The target is a protein of the DUF2288 family from Oligoflexus. Its site combines a short helical stretch bearing a phenylalanine, a largely hydrophobic patch formed by helix and strand residues, and a loop containing a serine and a proline.

Target sequence: MSQNPELELRPKLAAEVDIAPWSALVRHFAFGRVYVVRPPWDILDAALALHRDDKAAVQEAMTQKRLEQPHDEEVQAWVTTNANFDVLVISPFVLIQVQNDRQT

The starting binder was a nanobody of 118 residues: QVQLQESGGGLVQAGGSLRLSCAASGTISSSDLMGWYRQAPGKEREFVATIGGVGLINYADSVKGRFTISRDNAKNTVYLQMNSLKPEDTAVYYCAVSLRSSLDALYWGQGTQVTVSS

This is the structural model for those sequences.
Amino acid sequence: MSQNPELELRPKLAAEVDIAPWSALVRHFAFGRVYVVRPPWDILDAALALHRDDKAAVQEAMTQKRLEQPHDEEVQAWVTTNANFDVLVISPFVLIQVQNDRQT
Amino acid sequence: QVQLQESGGGLVQAGGSLRLSCAASGTISSSDLMGWYRQAPGKEREFVATIGGVGLINYADSVKGRFTISRDNAKNTVYLQMNSLKPEDTAVYYCAVSLRSSLDALYWGQGTQVTVSS
């Protein structure tokens, strides 16, 4: 049995990350399933925690605002700009992270 | 197939409380997303609260601190405890389930009327 399953899972999840504008995400937000990943977490950190059902890691991340529902003010800005996001679905949740052009 | 039945709606004075229940028939797991949504006349349906796996609970800003969502997985039932009700909370409240298997696998209840008088 693998002693380091995160090394196998993380590349698989990374290959599933997509890019989408807010207009493609708004229906998921209206349903209450969108979560924003904030630094120092990247979208894969969140995806791994959710995939592993790691309740303690998720609760800590929410307390520290590394994983949270989008705030109304920033959603309004995203509607105006039709911002683009890294997106990863860990059903029934949709994870998003604001793109950083320096990182592409 | 999932069928949803809401109950607990009614008329209540401002400042009062109501508890909505939504019983699901069919196979529901603790990993499925369950939630409450509401629609006032002439407005779009809006998110109120959701509860999912791994302890993810979300509330609309307008209800935070006043409403509490919970679920009883043994009964396949989700609840919405509504305290400190305001006339602005008047709406038809819908229960919904989103299955983990697909984001497009959505099931909706028929709705229950909540009316908050001033």

Numbering runs sequentially along each chain and follows no antibody scheme. All structures and outcomes here were computed by prediction rather than measured.

In the starting model, binder residues L33, Y37, A96, S98, L106 and W108 gathered around target F31. The binder's CDR2 loop lay against target Y35, V58, M62 and F93, while CDR3 reached target S91 and P92. This design was the first current lead.

Trial 1 made the substitution L33F in CDR1, where the leucine had rested against target F31 and P92. The variant was predicted to bind much less tightly than the current lead and was set aside. It could not be placed reliably on the target, so its contacts were unknown. A rigid aromatic ring may have fitted poorly between two rings of the target.

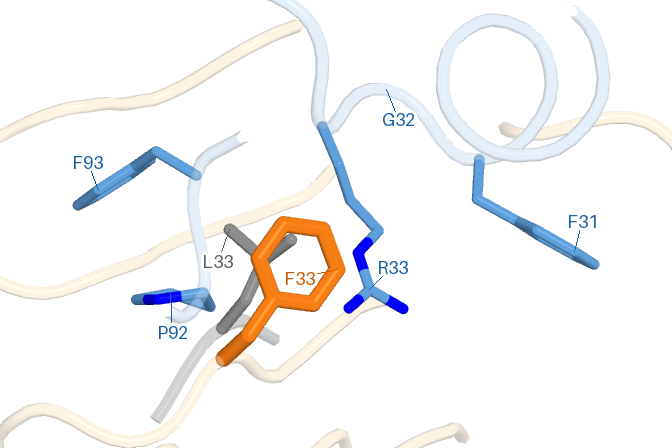
L33F beside target F31 and P92, with the old side chain in gray, the new one in orange and target residues in blue. Each close-up shows one of several predicted models, with close polar atoms joined by dashes; the text follows the consensus of the predictions, so the two can differ.

Trial 2 combined L33N, at the same leucine, with G55N in CDR2, where the glycine backbone had hydrogen-bonded to target Q59. The predicted consequence for binding was severe impairment, and neither substitution was kept. No dependable complex emerged. A polar amide would plausibly be a poor partner for target F31 and P92, but its effect could not be separated from that of replacing the glycine.

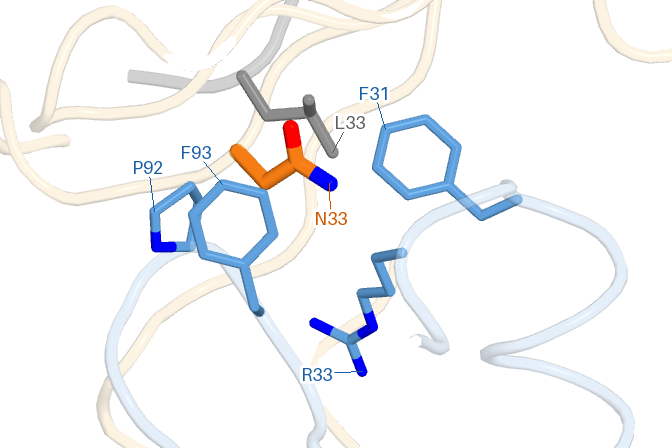
L33N with target F31, R33, P92 and F93.

Trial 3 introduced R100L in CDR3. The arginine had lain against target P92 and hydrogen-bonded through its backbone to target S91. In modelled binding, the variant was greatly impaired, so the arginine stayed. The variant's placement was uncertain. Leucine can make the same backbone bond, which suggested that the arginine's reach or positive charge mattered.

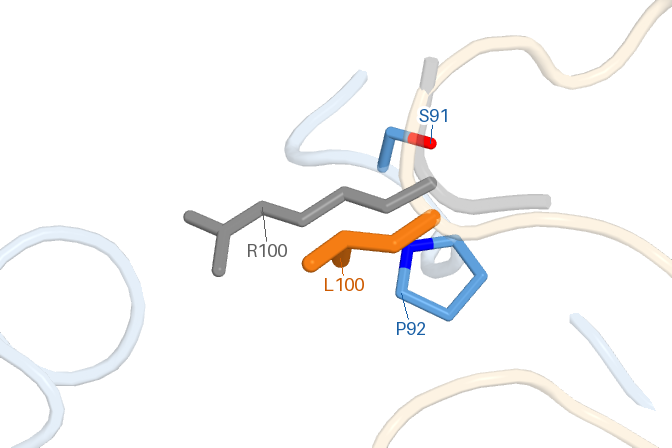
R100L next to target S91 and P92.

Trial 4 tested V54G in CDR2, whose valine had touched target D53 and V58. The variant was expected to bind less tightly than the current lead and was dropped. The prediction settled on no clear arrangement. Glycine has no side chain to cover the target's valine, and it may also have loosened the loop.

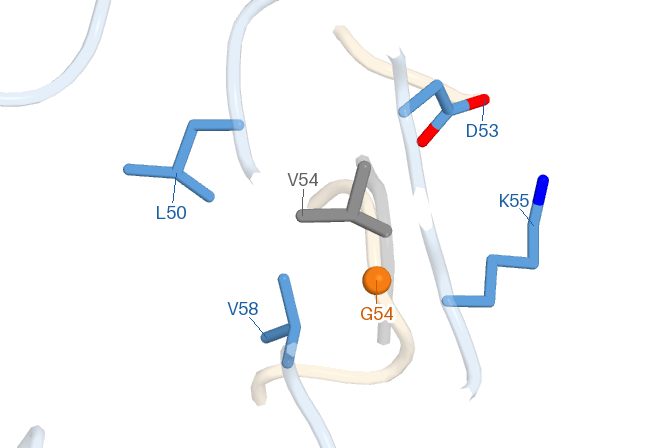
V54G near target L50, D53, K55 and V58.

Trial 5 made L103I in CDR3, where the leucine had contacted target R33, V89, S91 and P92. What followed was an enhancement of predicted binding, and the variant became the current lead. The isoleucine leaned on target H28 and R33, and the backbones of binder I103 and L99 both gained hydrogen bonds to target S91. Isoleucine branches closer to the backbone than leucine, which may have favored a loop shape suited to those bonds.

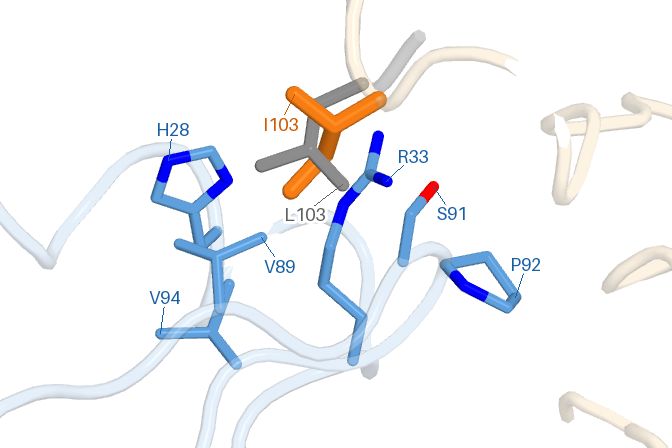
L103I among target H28, R33, V89, S91 and P92.

Trial 6 paired R100Y with I103F. In the current lead, binder R100 had a salt bridge to target D53 besides its earlier contacts, while binder I103 met target H28, R33 and S91. Computed binding was much poorer, and the pair was discarded. There was no trustworthy structure to inspect. Loss of the charge, crowding by two aromatic rings, or both could have been responsible.

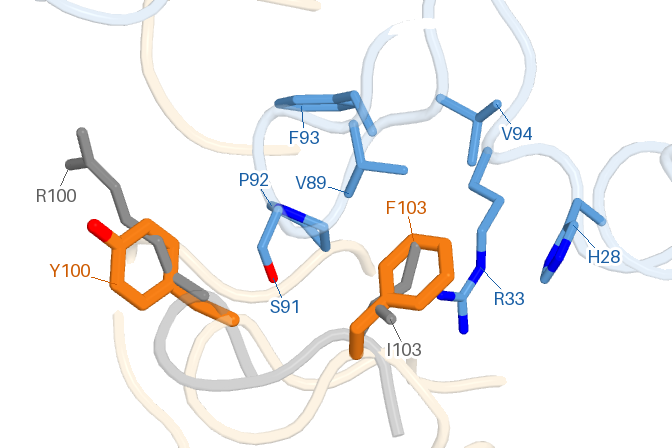
R100Y and I103F with target H28, R33, S91 and P92.

Trial 7 brought together N58L in CDR2 and L106I in CDR3. The asparagine had hydrogen-bonded to the backbone of target G32 and touched target Y35 and Q69, while the leucine had bordered target F31. The variant was predicted to bind more tightly than the current lead, and both substitutions were carried forward.

Binder L58 now lay against target G32, Y35 and Q69 without the hydrogen bond, and binder I106 still met target F31. Elsewhere, binder R100 lost its salt bridge and binder L33 lost a contact with target R33. Nonpolar packing beside the target's tyrosine may have outweighed these losses, although this trial alone could not credit either substitution.

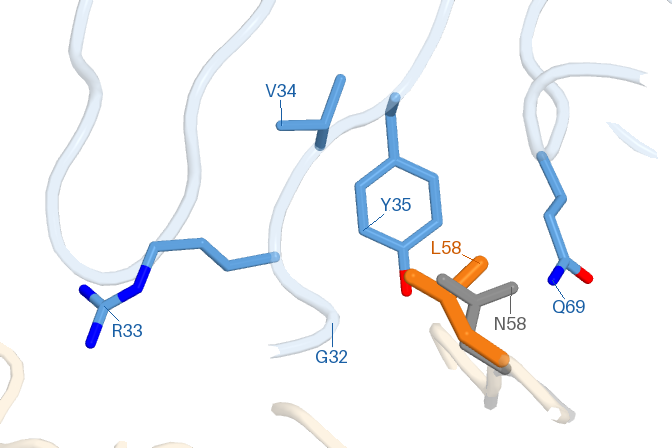
N58L beside target G32, Y35 and Q69.

Trial 8 applied I106W to the binder's new isoleucine beside target F31. The modelled result was a large loss of binding, so the isoleucine remained. The variant found no convincing position on the target. With several binder side chains already surrounding that phenylalanine, there was probably too little room for tryptophan's double ring.

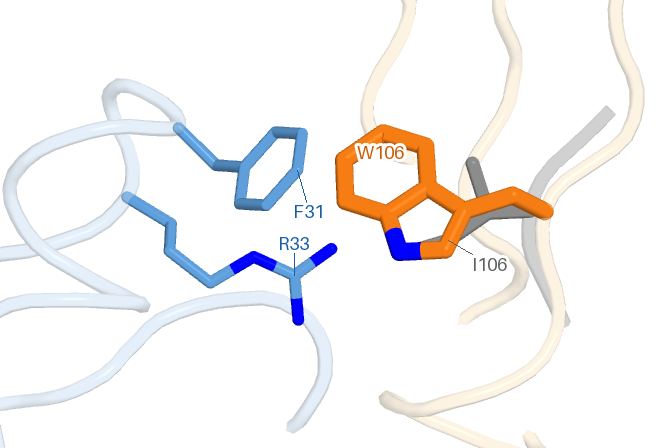
I106W with target F31 and R33.

Trial 9 tested V54L. The valine by then touched target D53, K55 and V58, with a backbone hydrogen bond to target Q59. Predicted binding was improved, and this variant became the current lead. Leucine preserved those contacts and also reached target L50. Taken with the glycine result, this suggested that a longer nonpolar side chain filled space that shorter ones left open.

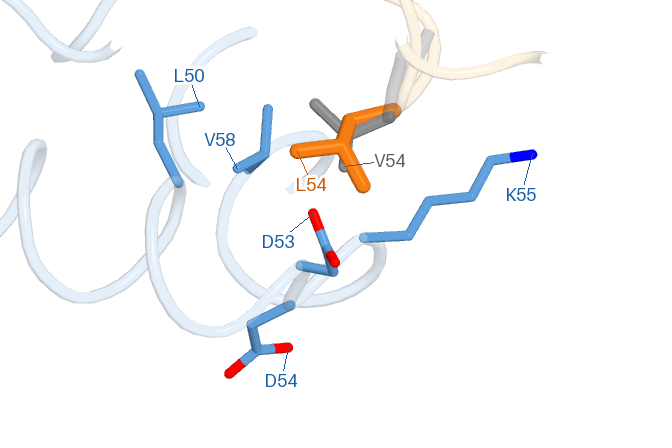
V54L among target L50, D53, K55 and V58.

Trial 10 combined L54E and L58H. The first leucine had lain against target L50, D53, K55 and V58, and the second against target G32, Y35 and Q69. The variant was expected to bind far more weakly than the current lead and was not kept. Its binding arrangement was unresolved. Glutamate may have been repelled by target D53, and histidine may have packed less well than leucine, but their shares were unknown.

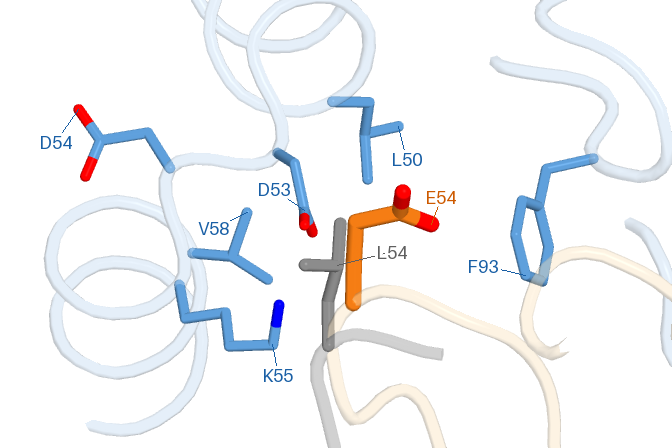
L54E near target L50, D53, D54, K55 and V58.

Trial 11 made G55Q, at the glycine whose backbone bonded to target Q59. There was essentially no net effect on computed binding, and the current lead kept its glycine. Glutamine made the same backbone bond and added no contact. The position could evidently accept a side chain, hinting that L33N had been the greater problem in trial 2, although asparagine and glutamine need not behave alike.

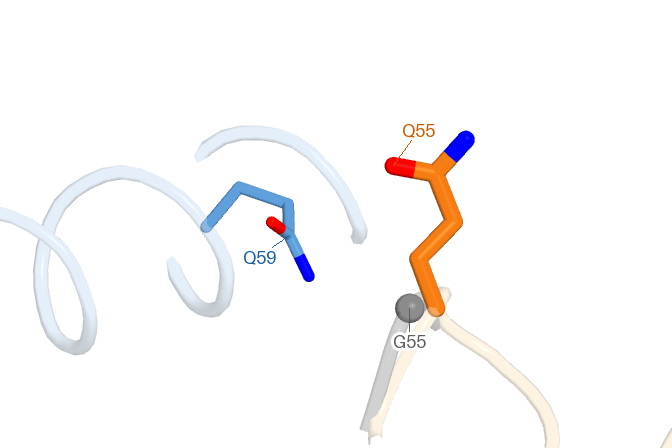
G55Q next to target Q59.

Trial 12 joined L58T with A96Y in CDR3. The leucine had covered target G32, Y35 and Q69, and the alanine had touched target F31. In predicted binding, the variant was severely impaired, and both substitutions were dropped.

The threonine hydrogen-bonded to target Y35 and touched target Q69, while the tyrosine contacted target F31 and bonded to its backbone. Binder Y37 gained contacts with target A30, as did binder I103 with target H28. However, binder L33 lost touch with target F31, and binder T50 lost its hydrogen bond and packing with target G32. The bulky tyrosine may have displaced these neighbors, though the threonine could also have contributed.

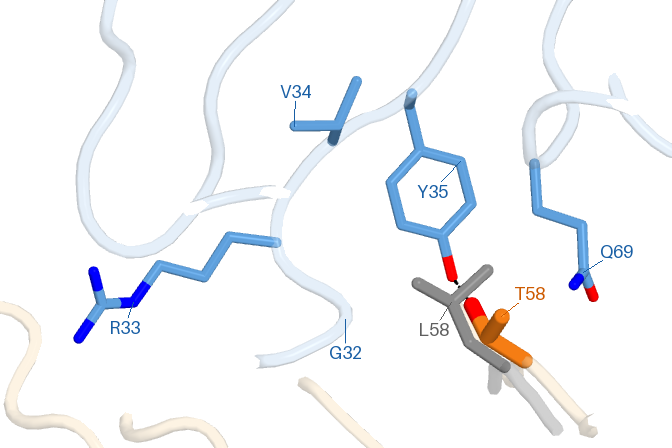
L58T with target G32, Y35 and Q69.

Trial 13 made L58N alone, returning the starting residue to the leucine's place beside target G32, Y35 and Q69. The variant was predicted to bind less tightly than the current lead, so leucine stayed. Asparagine hydrogen-bonded to target Y35 and the backbone of target G32, and still touched target Q69. Those bonds perhaps failed to repay the cost of stripping water from the amide. This comparison supported a contribution from N58L in trial 7.

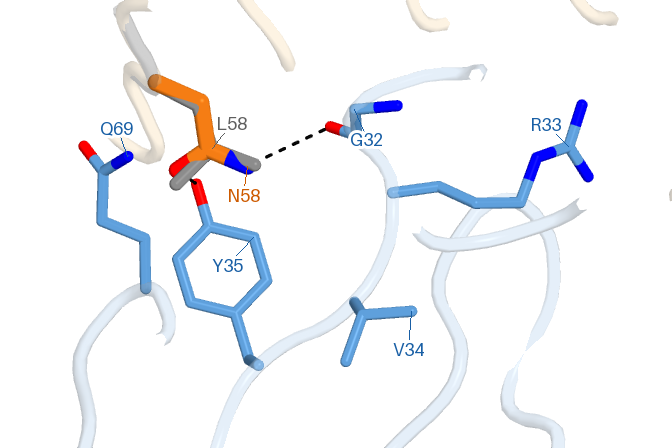
L58N beside target G32, Y35 and Q69.

Trial 14 replaced the same leucine, with the same neighbors, through L58Y. The outcome was an impairment of modelled binding, and the current lead stood. Tyrosine kept the leucine's contacts, reached target P70 and bonded to the backbone of target V34, but the backbone of binder I57 lost its hydrogen bond to target Y35. Accommodating the ring may have nudged CDR2 out of alignment, at a cost the added contacts did not cover.

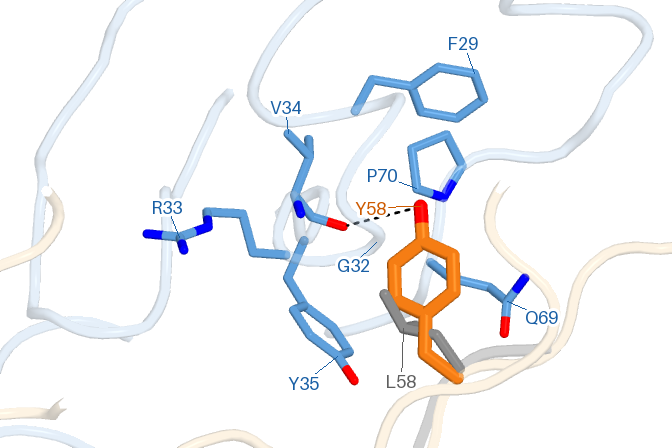
L58Y among target G32, V34, Y35, Q69 and P70.

Trial 15 introduced L56F in CDR2, where the leucine had nestled among target Y35, V58, M62 and F93. Expected binding was much weaker, and the substitution was rejected. No reliable complex was obtained. Since phenylalanine is also hydrophobic, its size or flat shape was the likelier difficulty in this pocket.

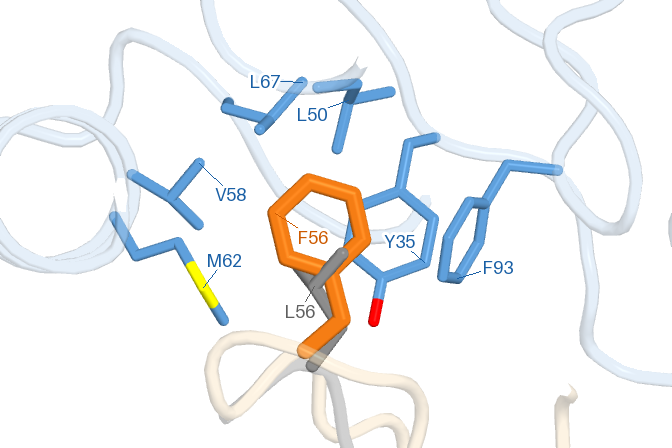
L56F with target Y35, V58, M62 and F93.

Trial 16 tested L56D, at the same leucine in its hydrophobic surroundings. The variant was predicted to bind far less tightly than the current lead and was set aside. Its contacts could not be established. Aspartate roughly resembles leucine in shape, but burying its charge among nonpolar side chains would probably be costly.

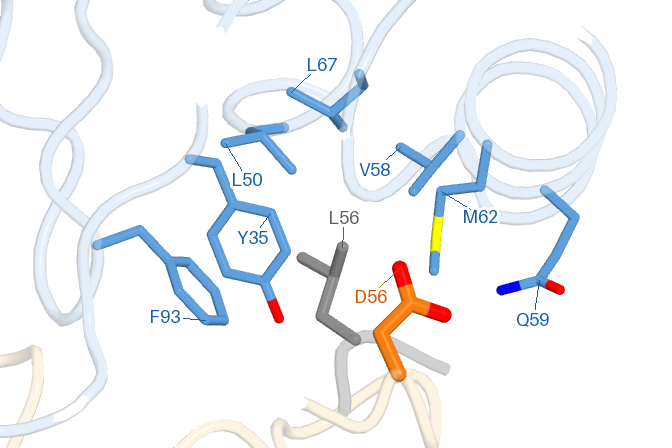
L56D laid onto the earlier design's pose, with target Y35, V58, M62 and F93.

Trial 17 combined L56V, in that pocket, with Y59T, whose tyrosine had hydrogen-bonded through its backbone to target Q69. What followed was a large drop in computed binding, and neither substitution was retained. Threonine kept the backbone bond. Valine touched target Y35 and M62 but no longer target V58 or F93, and binder I57 lost its bond to target Y35. An underfilled pocket was a plausible cause, although Y59T could not be excluded.

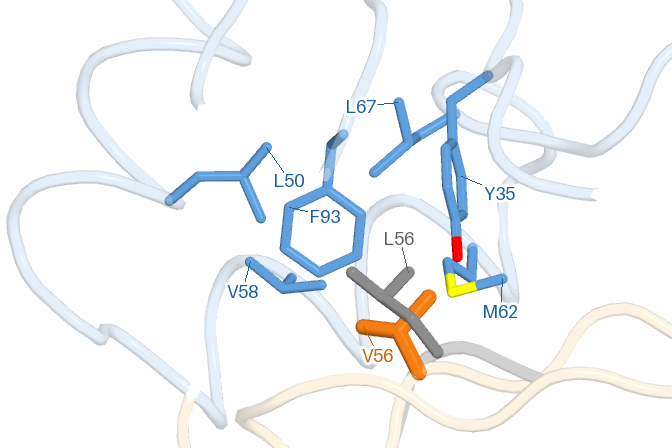
L56V among target Y35, V58, M62 and F93.

Trial 18 made S102P in CDR3, where the serine had only grazed target S91. In predicted binding, the variant was greatly impaired, so the serine stayed. No credible placement emerged, and the serine's slight contact did not explain the result. Proline restricts the backbone and removes its amide hydrogen, so it may have distorted the loop that bonded to target S91.

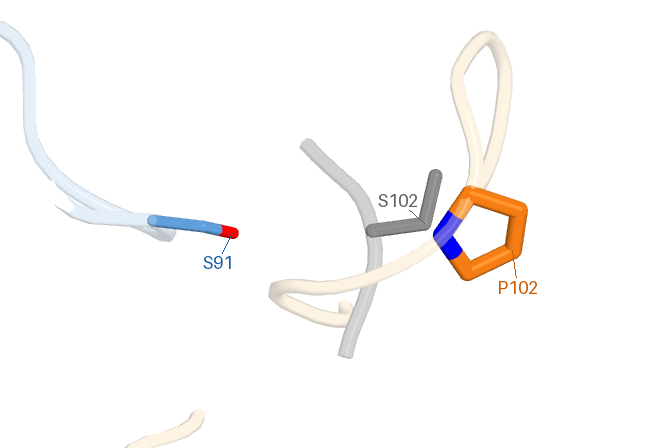
S102P laid onto the earlier design's pose, beside target S91.

The best design overall was the one from trial 9, carrying V54L, N58L, L103I and L106I. It was predicted to bind far better than the start, and its interface was modelled with confidence.

Final sequence: QVQLQESGGGLVQAGGSLRLSCAASGTISSSDLMGWYRQAPGKEREFVATIGGLGLILYADSVKGRFTISRDNAKNTVYLQMNSLKPEDTAVYYCAVSLRSSIDAIYWGQGTQVTVSS

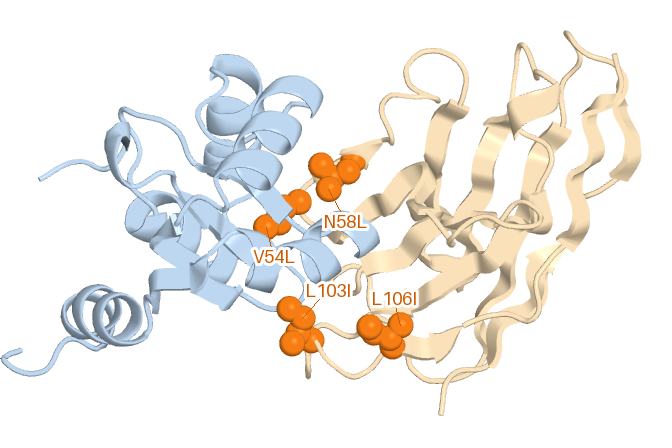
The whole final complex, with the target in pale blue, the binder in pale orange and side chains that differ from the start as orange spheres.

Against this target, the predictions favor a close fit around target F31, supplied by binder L33, Y37, F47, A96, S98, I106 and W108, with binder T50 bonding to the backbone of target G32. Variants with larger aromatics at binder positions 33, 96 or 106 fared badly, though position 96 was never changed alone. In CDR2, the predictions favor three leucines: L54 to reach target L50, L56 to fill the hydrophobic pocket, and L58 to lie against target Y35. Binder position 55 accepted either glycine or glutamine.

In CDR3, they favor isoleucine at 103, a backbone able to hydrogen-bond to target S91, and arginine at 100, which again formed a salt bridge with target D53 in the final model. They argue against proline at binder position 102, glycine at 54, charge or extra bulk at 56, and trading the leucine's fit at 58 for additional hydrogen bonds.